The starting design was a 79-residue, three-helix minibinder set against a YbaK/aminoacyl-tRNA synthetase-associated domain-containing protein from Hyphomicrobiales. All structures and binding outcomes here were computer predictions, not measurements.

Starting design: GEEEERERAIERFVEEVVRELRRLFREEGIRPSRRLYRRIRRMARELKREQGEEMRKWTAEELALVLFPPVLDMWEEEQ

Target: MTADPSAPALALLEKLGIRHRTVEHPPVFTVAESQALRGTLPGGHTKNLFTKDKADRLFLITAEEDSPIDLNATSKLLGTKGRLSFASAELLRAHLGVEPGSVTPLALVNDKAVAVTFILEKRLLEHEIINVHPLINSRTTALKREDLLAYIAATGHKVEVLELPHRALAPEAEG

Modelled complex:
């Protein structure tokens, strides 16, 4: 029997007594596939970016999927050294224990050294239920927002809930 | 089929990201070589193949901003 990739996350959820619902699905590649999946999974959905700054500080940024994030302004808000850049797949595996397509706030369970700074977009918490990957992108776990926060706190990470800057919406189309 | 559609989506992603990176280079007064753009395209293809779901959720403008520091380093190496 091979190791279950979700096991570290599910074990912590169970230890904390958190009710959750996990469904299996194919990894999503297209907009149509995403829309179909989201239609069966009510609640908020996330997008995630594992980054570093010029001083090699590591950030996991989790935002609402539809938020038009201004990453330049976000970098300034966070006080980074230089611009944020992608952290390598090697850093992702070493700190969060997931493959590049499976970035998720639940992976903080693997960051035992608490080396990653976790940033959560405040807008995501407008949803009572939040859908996240349990360490593999072929599964989705639905959690109450309070339970997601409790999970992250239990990993030893501070939850920085911030109103992330958004790109200005394009002016009304001229034509 | 599906494989052809996926390849078209990859190439669309690559071209969109490269367009945004060209804008960022222009803002810095930099004109990358043809060889550098080939490396950048290869990097972007690999990124999309590995992270298709997450790359769909971010715009090319957003992704170019986080890709610019390493590609700028690549340009500096060529100098």
């Amino acid at each position: 029997m091979t190791a279950d990739p979700s096991a570290p996350a599910l074990a912590l959820l169970e230890k904390l007594g958190i009710r959750h619902r996990t469904v299996e699905h194919p990894p999503v590649f297209t907009v149509a596939e995403s829309q179909a999946l989201r239609g069966t999974l009510p609640g908020g959905h996330t997008k995630n970016l594992f980054t570093k700054d010029k001083a090699d500080r590591l950030f996991l940024i989790t935002a609402e999927e539809d938020s038009p994030i201004d990453l330049n302004a976000t970098s300034k808000l966070l006080g980074t050294k230089g611009r944020l850049s992608f952290a390598s797949a090697e850093l992702l595996r070493a700190h969060l224990g997931v493959e590049p397509g499976s970035v998720t706030p639940l992976a903080l369970v693997n960051d035992k050294a608490v080396a990653v700074t976790f940033i959560l977009e405040k807008r995501l918490l407008e949803h009572e239920i939040i859908n996240v990957h349990p360490l593999i992108n072929s599964r989705t776990t639905a959690l109450k927002r309070e339970d997601l926060l409790a999970y992250i706190a239990a990993t030893g990470h501070k939850v920085e809930v911030l109103e992330l800057p958004h790109r200005a919406l394009a002016p009304e189309a001229e034509g | 089929g599906e494989e052809e559609e996926r390849e078209r989506a990859i190439e669309r992603f690559v071209e969109e990201v490269v367009r945004e990176l060209r804008r960022l280079f222009r803002e810095e007064g930099i004109r990358p070589s043809r060889r550098l753009y080939r490396r950048i395209r290869r990097m972007a293809r690999e990124l999309k193949r590995e992270q298709g779901e997450e790359m769909r959720k971010w715009t090319a403008e957003e992704l170019a901003l986080v890709l610019f520091p390493p590609v700028l380093d690549m340009w500096e190496e060529e100098q």

The binder sat mainly on its second and third helices. From the loop between them, Trp58 lay against target Lys47, Asn48, Leu49 and Ile69. Several hydrophobic binder residues surrounded target Phe86, while binder Glu62 formed salt bridges with target Lys47 and Arg167. Each candidate was made from, and compared with, the best design so far, called the parent.

The first candidate, M55W, was predicted to bind better and became the parent. Like the methionine, the tryptophan rested on target Phe86, perhaps offering that ring a broader surface. Binder Glu54 also gained a hydrogen bond to target Asn48 and contact with target Gly101.

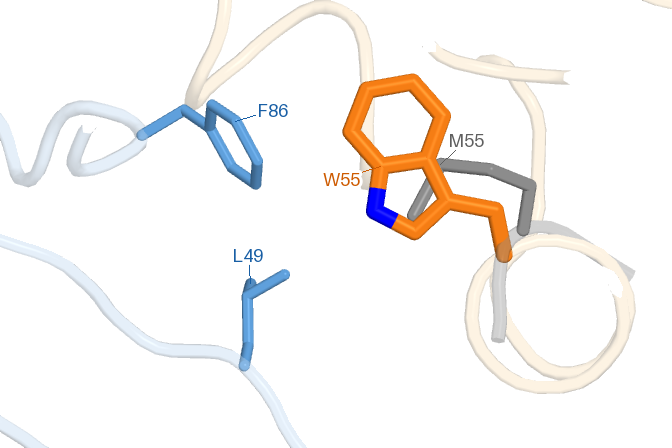
M55W, with the old side chain in gray, the new in orange, and target Leu49 and Phe86 in blue. In every panel, a dashed line is a polar contact in that particular model; the text counts only contacts that most of the models share.

R6E+Q51F+R56A+V66F was a far poorer predicted binder. Binder position 6 let go of target Phe29 and Glu33, and hydrogen bonds vanished from binder positions 54, 56 and 66 to target Asn48, Ser34 and Phe86, respectively. The bulkier Phe66 may have pushed the two backbones apart, though no single replacement could be blamed.

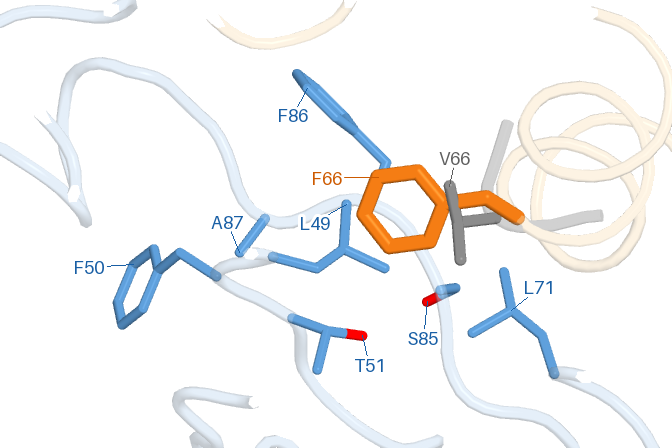
V66F among target Leu49, Thr51, Ser85 and Phe86.

R6K+R56P+E62D+F68Y was predicted to bind worse. Binder Asp62 kept the salt bridge to target Arg167 but lost the bonds to target Lys47 and the Ile69 backbone, plausibly because aspartate is shorter. Binder Lys6 had no lasting contact, and Pro56 may have strained its helix, so the cause remained uncertain.

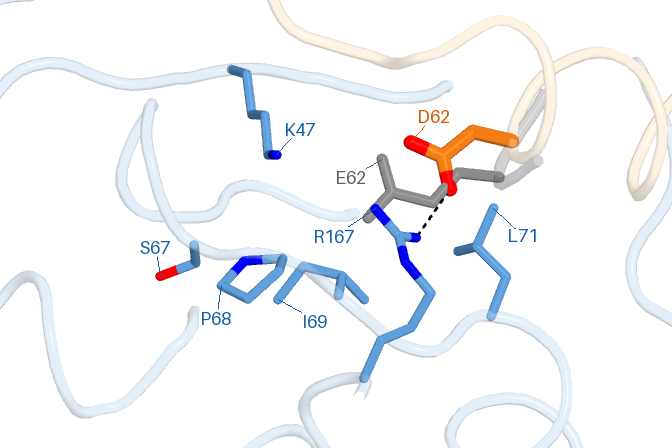
E62D beside target Lys47, Ile69, Leu71 and Arg167.

E2Y+R6E+E50I+L65A left predicted binding about the same. Binder Ile50 reached target Phe86, Ser88 and Ala89, and Tyr2 removed a negative charge near target Glu33. Meanwhile, binder position 6 lost its salt bridge to that glutamate, and Ala65 only grazed target Asn72. Gains and losses may have cancelled, and the parent stayed.

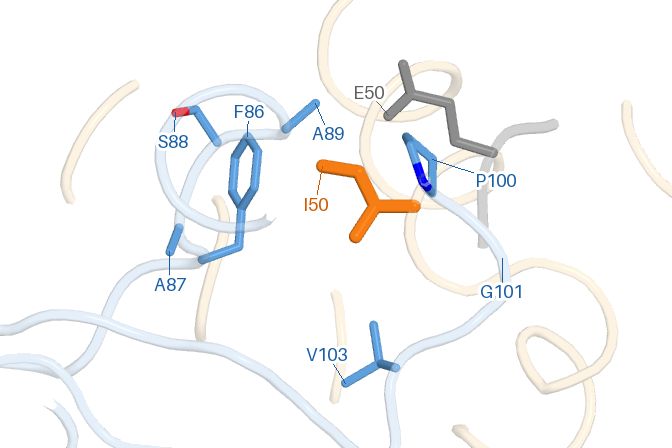
E50I near target Phe86, Ser88 and Ala89, with the old binder overlaid on the new pose.

With W58D, the design was predicted to bind far worse. The tryptophan had spanned target Lys47, Asn48, Leu49 and Ile69 and hydrogen-bonded to the Asn48 backbone. With aspartate, the binder could not be placed reliably. A small, charged side chain presumably could neither fill that space nor tolerate burial there.

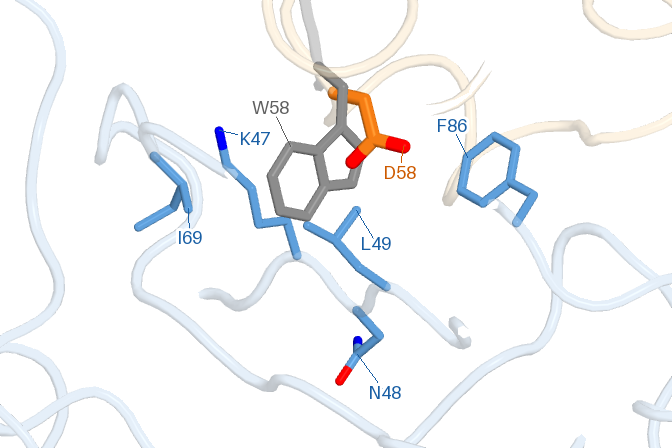
W58D with target Lys47, Asn48, Leu49, Ile69 and Phe86.

L67G gave a poorer predicted binder. Both leucine and glycine merely brushed target Phe86, so the direct contacts explained little, although binder Gln51 also left that ring. Glycine favors flexibility, and the leucine may have been steadying the binder's third helix.

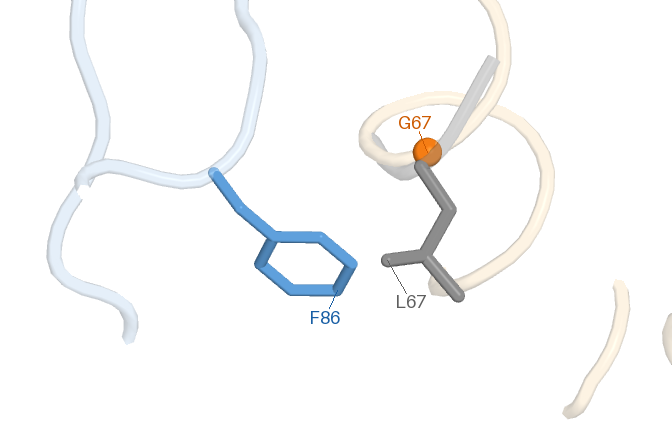
L67G next to target Phe86.

R56Y+K57W+E62M+V66Y was predicted to bind far worse, and no trustworthy arrangement of the complex emerged. In the parent, binder Lys57 had paired with target Glu65, and binder Glu62 with target Lys47 and Arg167. Removing those charges while adding large rings probably spoiled both charge pairing and fit.

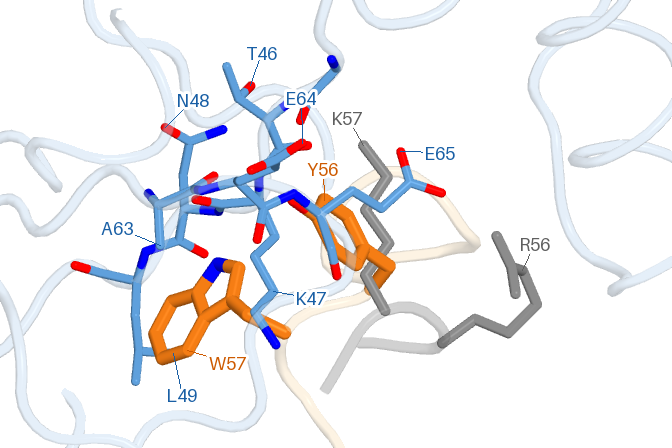
R56Y+K57W superimposed on the parent's pose, near target Thr46, Lys47 and Glu65.

E54L made a much poorer predicted binder. The glutamate had hydrogen-bonded to target Asn48, including its backbone, and touched target Gly101. Leucine held no stable contact, and the binder shifted on the target. This spot apparently called for a hydrogen-bonding side chain, which a hydrocarbon cannot imitate.

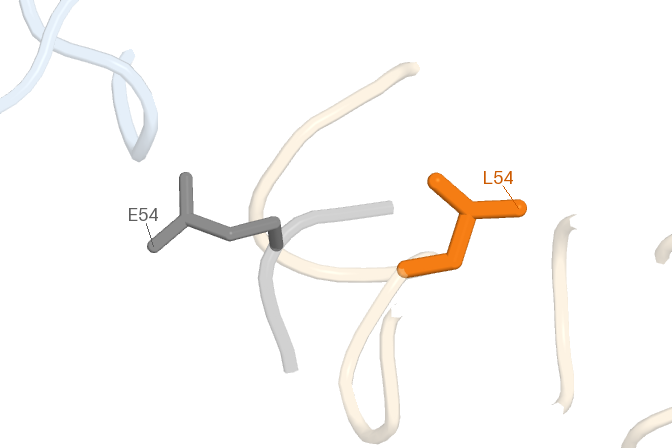
E54L, with the old binder overlaid on the new pose and no target residue near enough to draw.

L67K was predicted to bind much worse, leaving the binder without a dependable pose. The leucine's faint contact with target Phe86 could hardly explain that. Together with the glycine result, it suggested that position 67 supported the binder's own hydrophobic packing, where a charge would be costly.

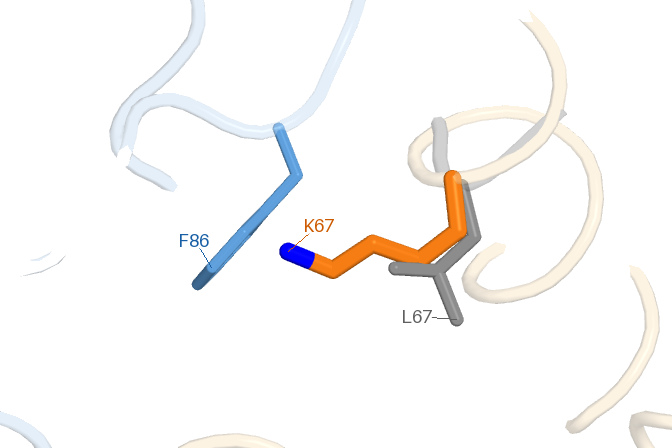
L67K superimposed on the parent's pose, beside target Phe86.

R56S+L65D+F68L was a better predicted binder, and all three replacements were carried forward. Binder Leu65 had simply leaned on target Asn72. Asp65 hydrogen-bonded to the backbone of target Leu71 and Asn72 and paired with target Arg167, despite the target's nearby Asp70. Binder Ser56 traded a hydrogen bond with target Ser34 for one with the target's Phe29 backbone, while binder Leu68 stayed on target Arg83. The new polar bonds plausibly helped, but none of these replacements was tested alone.

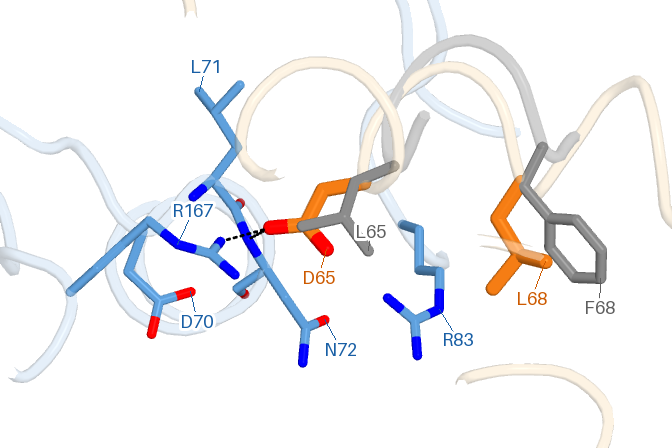
L65D+F68L with target Asp70, Leu71, Asn72, Arg83 and Arg167.

E50H+G52F+W55F+K57H was predicted to bind worse than this new parent. Binder Phe52 gained contact with target Phe29 and Thr30, Phe55 remained on target Phe86, and His57 hydrogen-bonded to target Glu65. However, binder His50 scarcely reached target Pro100, and Glu54 moved a hydrogen bond from the target's Asn48 backbone to its Gly101 backbone. These mixed changes pointed to no clear cause.

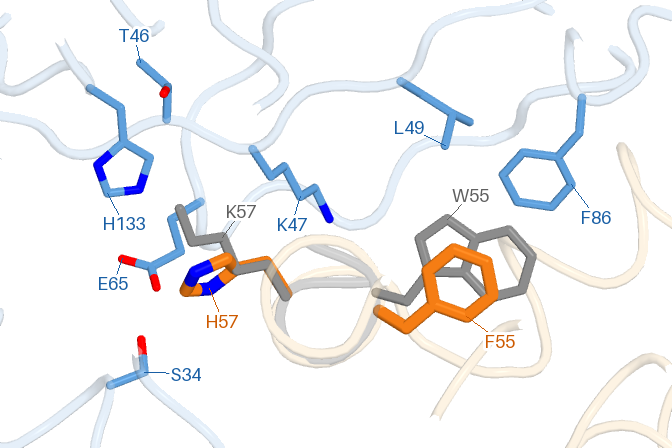
K57H+W55F near target Lys47, Glu65 and Phe86.

R6A made no appreciable difference to predicted binding and was not kept. Alanine gave up the arginine's contact with target Phe29 and its salt bridge to target Glu33. That pairing evidently contributed little, as often happens when water competes for the charges.

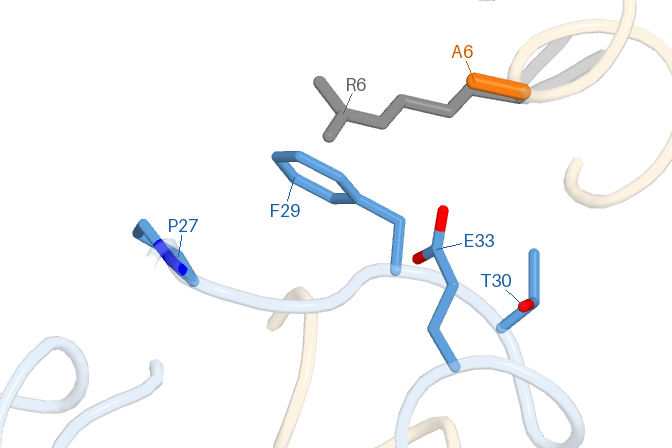
R6A beside target Pro27, Phe29, Thr30 and Glu33.

R6V+E20Y+L47E+E54Q yielded a far poorer predicted binder. Binder Glu47 put a charge against target Phe86, where leucine had been, and Tyr20 reduced a salt bridge with target Arg167 to a hydrogen bond. Binder Gln54 still bonded to the target backbone, at Asn48 and Val103, but was neutral. Either the charge added at 47 or the one removed at 54 could have been costly.

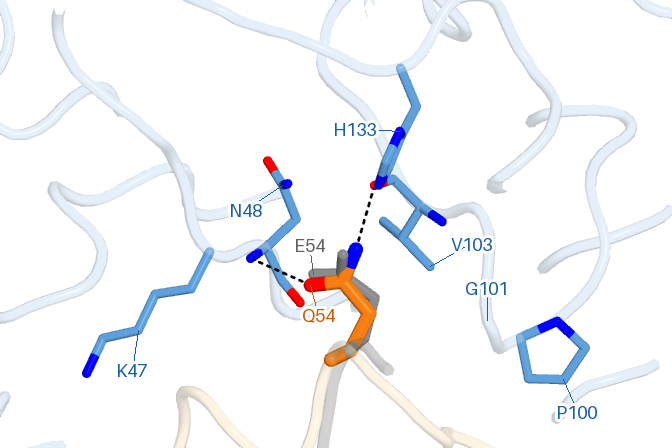
E54Q among target Asn48, Gly101 and Val103.

R6E+S56V+E62W was predicted to bind far worse. Binder Trp62 touched target Leu49 but forfeited the glutamate's bonds to target Lys47 and the Ile69 backbone, and binder Trp58 lost target Ile69 and Leu71. Binder Val56 also dropped the hydrogen bond to target Phe29. Position 62 was a likely contributor, since every candidate altering it had fared worse, though always with other replacements present.

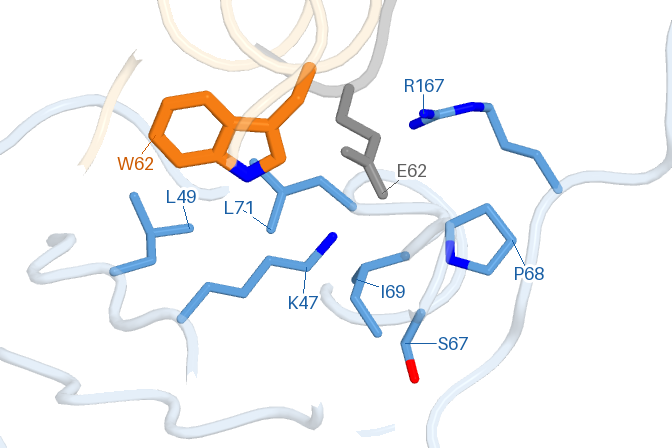
E62W with target Lys47, Leu49, Ile69 and Leu71.

Q51W+E53D+W55L+P70L was predicted to bind better and took over as parent. Where glutamine had touched target Phe86 and Pro100, binder Trp51 also covered target Ser88, Ala89, Leu92 and Val103, a largely nonpolar patch suited to a broad ring. Binder Asp53 kept the hydrogen bonds to target Val28 and His133, Leu55 lost steady contact, and Leu70 only skimmed the target. Trp51 may have more than made up for the tryptophan removed at 55, although its effect was not isolated.

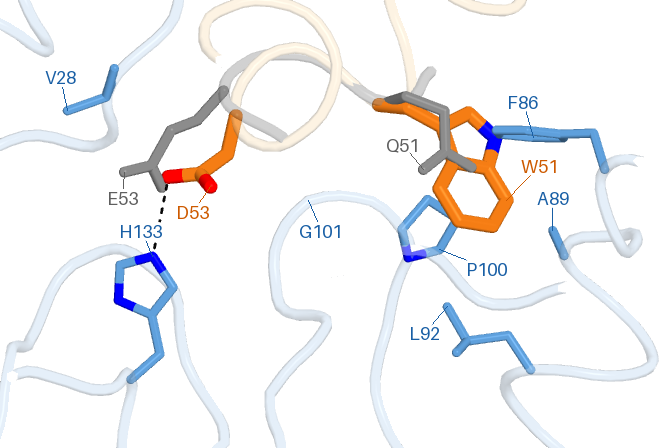
Q51W+E53D with target Val28, Phe86, Ala89, Leu92, Pro100 and His133.

R12E was predicted to bind about as well as the parent and was not adopted. Neither side chain made a lasting contact with the target, which probably explained why reversing this charge on the first helix mattered so little.

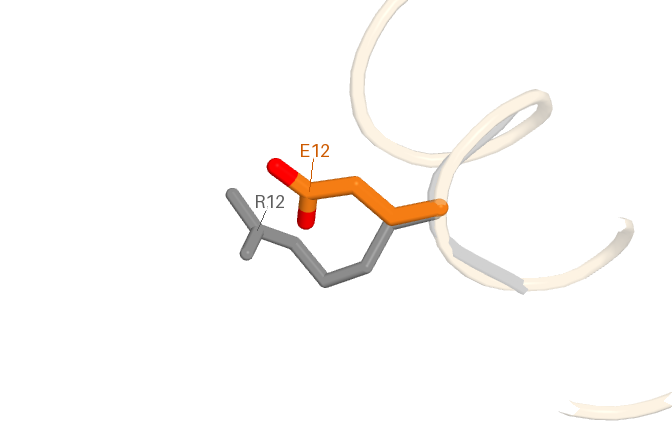
R12E, with no target residue close enough to show.

The best design overall was therefore the one carrying Q51W+E53D+M55L+R56S+L65D+F68L+P70L relative to the start. It was predicted to bind far better than the starting design, with a confidently modelled interface.

Its sequence: GEEEERERAIERFVEEVVRELRRLFREEGIRPSRRLYRRIRRMARELKREWGDELSKWTAEELADVLLPLVLDMWEEEQ

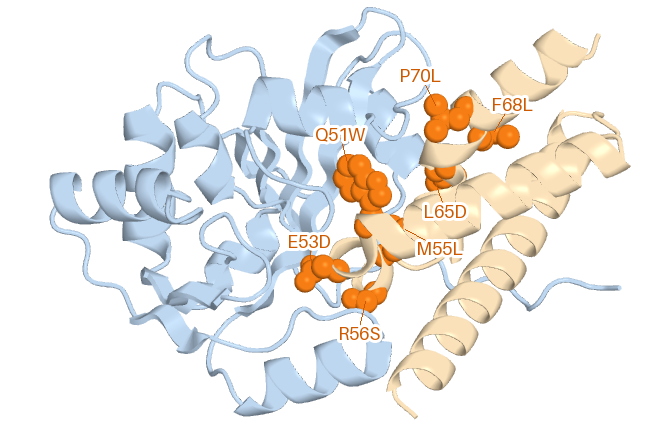
The whole final complex, with the target in pale blue, the binder in pale orange, and side chains that differ from the start as orange spheres.

So what did this target want from a binder? At the center, the predictions favored tryptophan at binder position 58, lying across target Lys47, Asn48, Leu49 and Ile69. They favored glutamates on either side: binder Glu54, which ended up bonded to the target backbone from Gly101 to Val103, and binder Glu62, long enough to reach target Lys47. Around target Phe86, they preferred hydrophobic binder residues, namely Leu47, Leu67, a compact Val66 and a tryptophan, first at 55 and later at 51. Aspartate at binder position 65, facing target Asn72 and Arg167, and serine at binder position 56 also accompanied a gain. Among these positions, only 54, 55, 58 and 67 were tested singly, so the other preferences were less certain.

The predictions disfavored aspartate at binder position 58, leucine at 54, and glycine or lysine at 67. More tentatively, they argued against large rings at 66, a charge at 47, and giving up the glutamate at 62. The first helix looked more forgiving, tolerating alanine at 6 and glutamate at 12 with little change in predicted binding.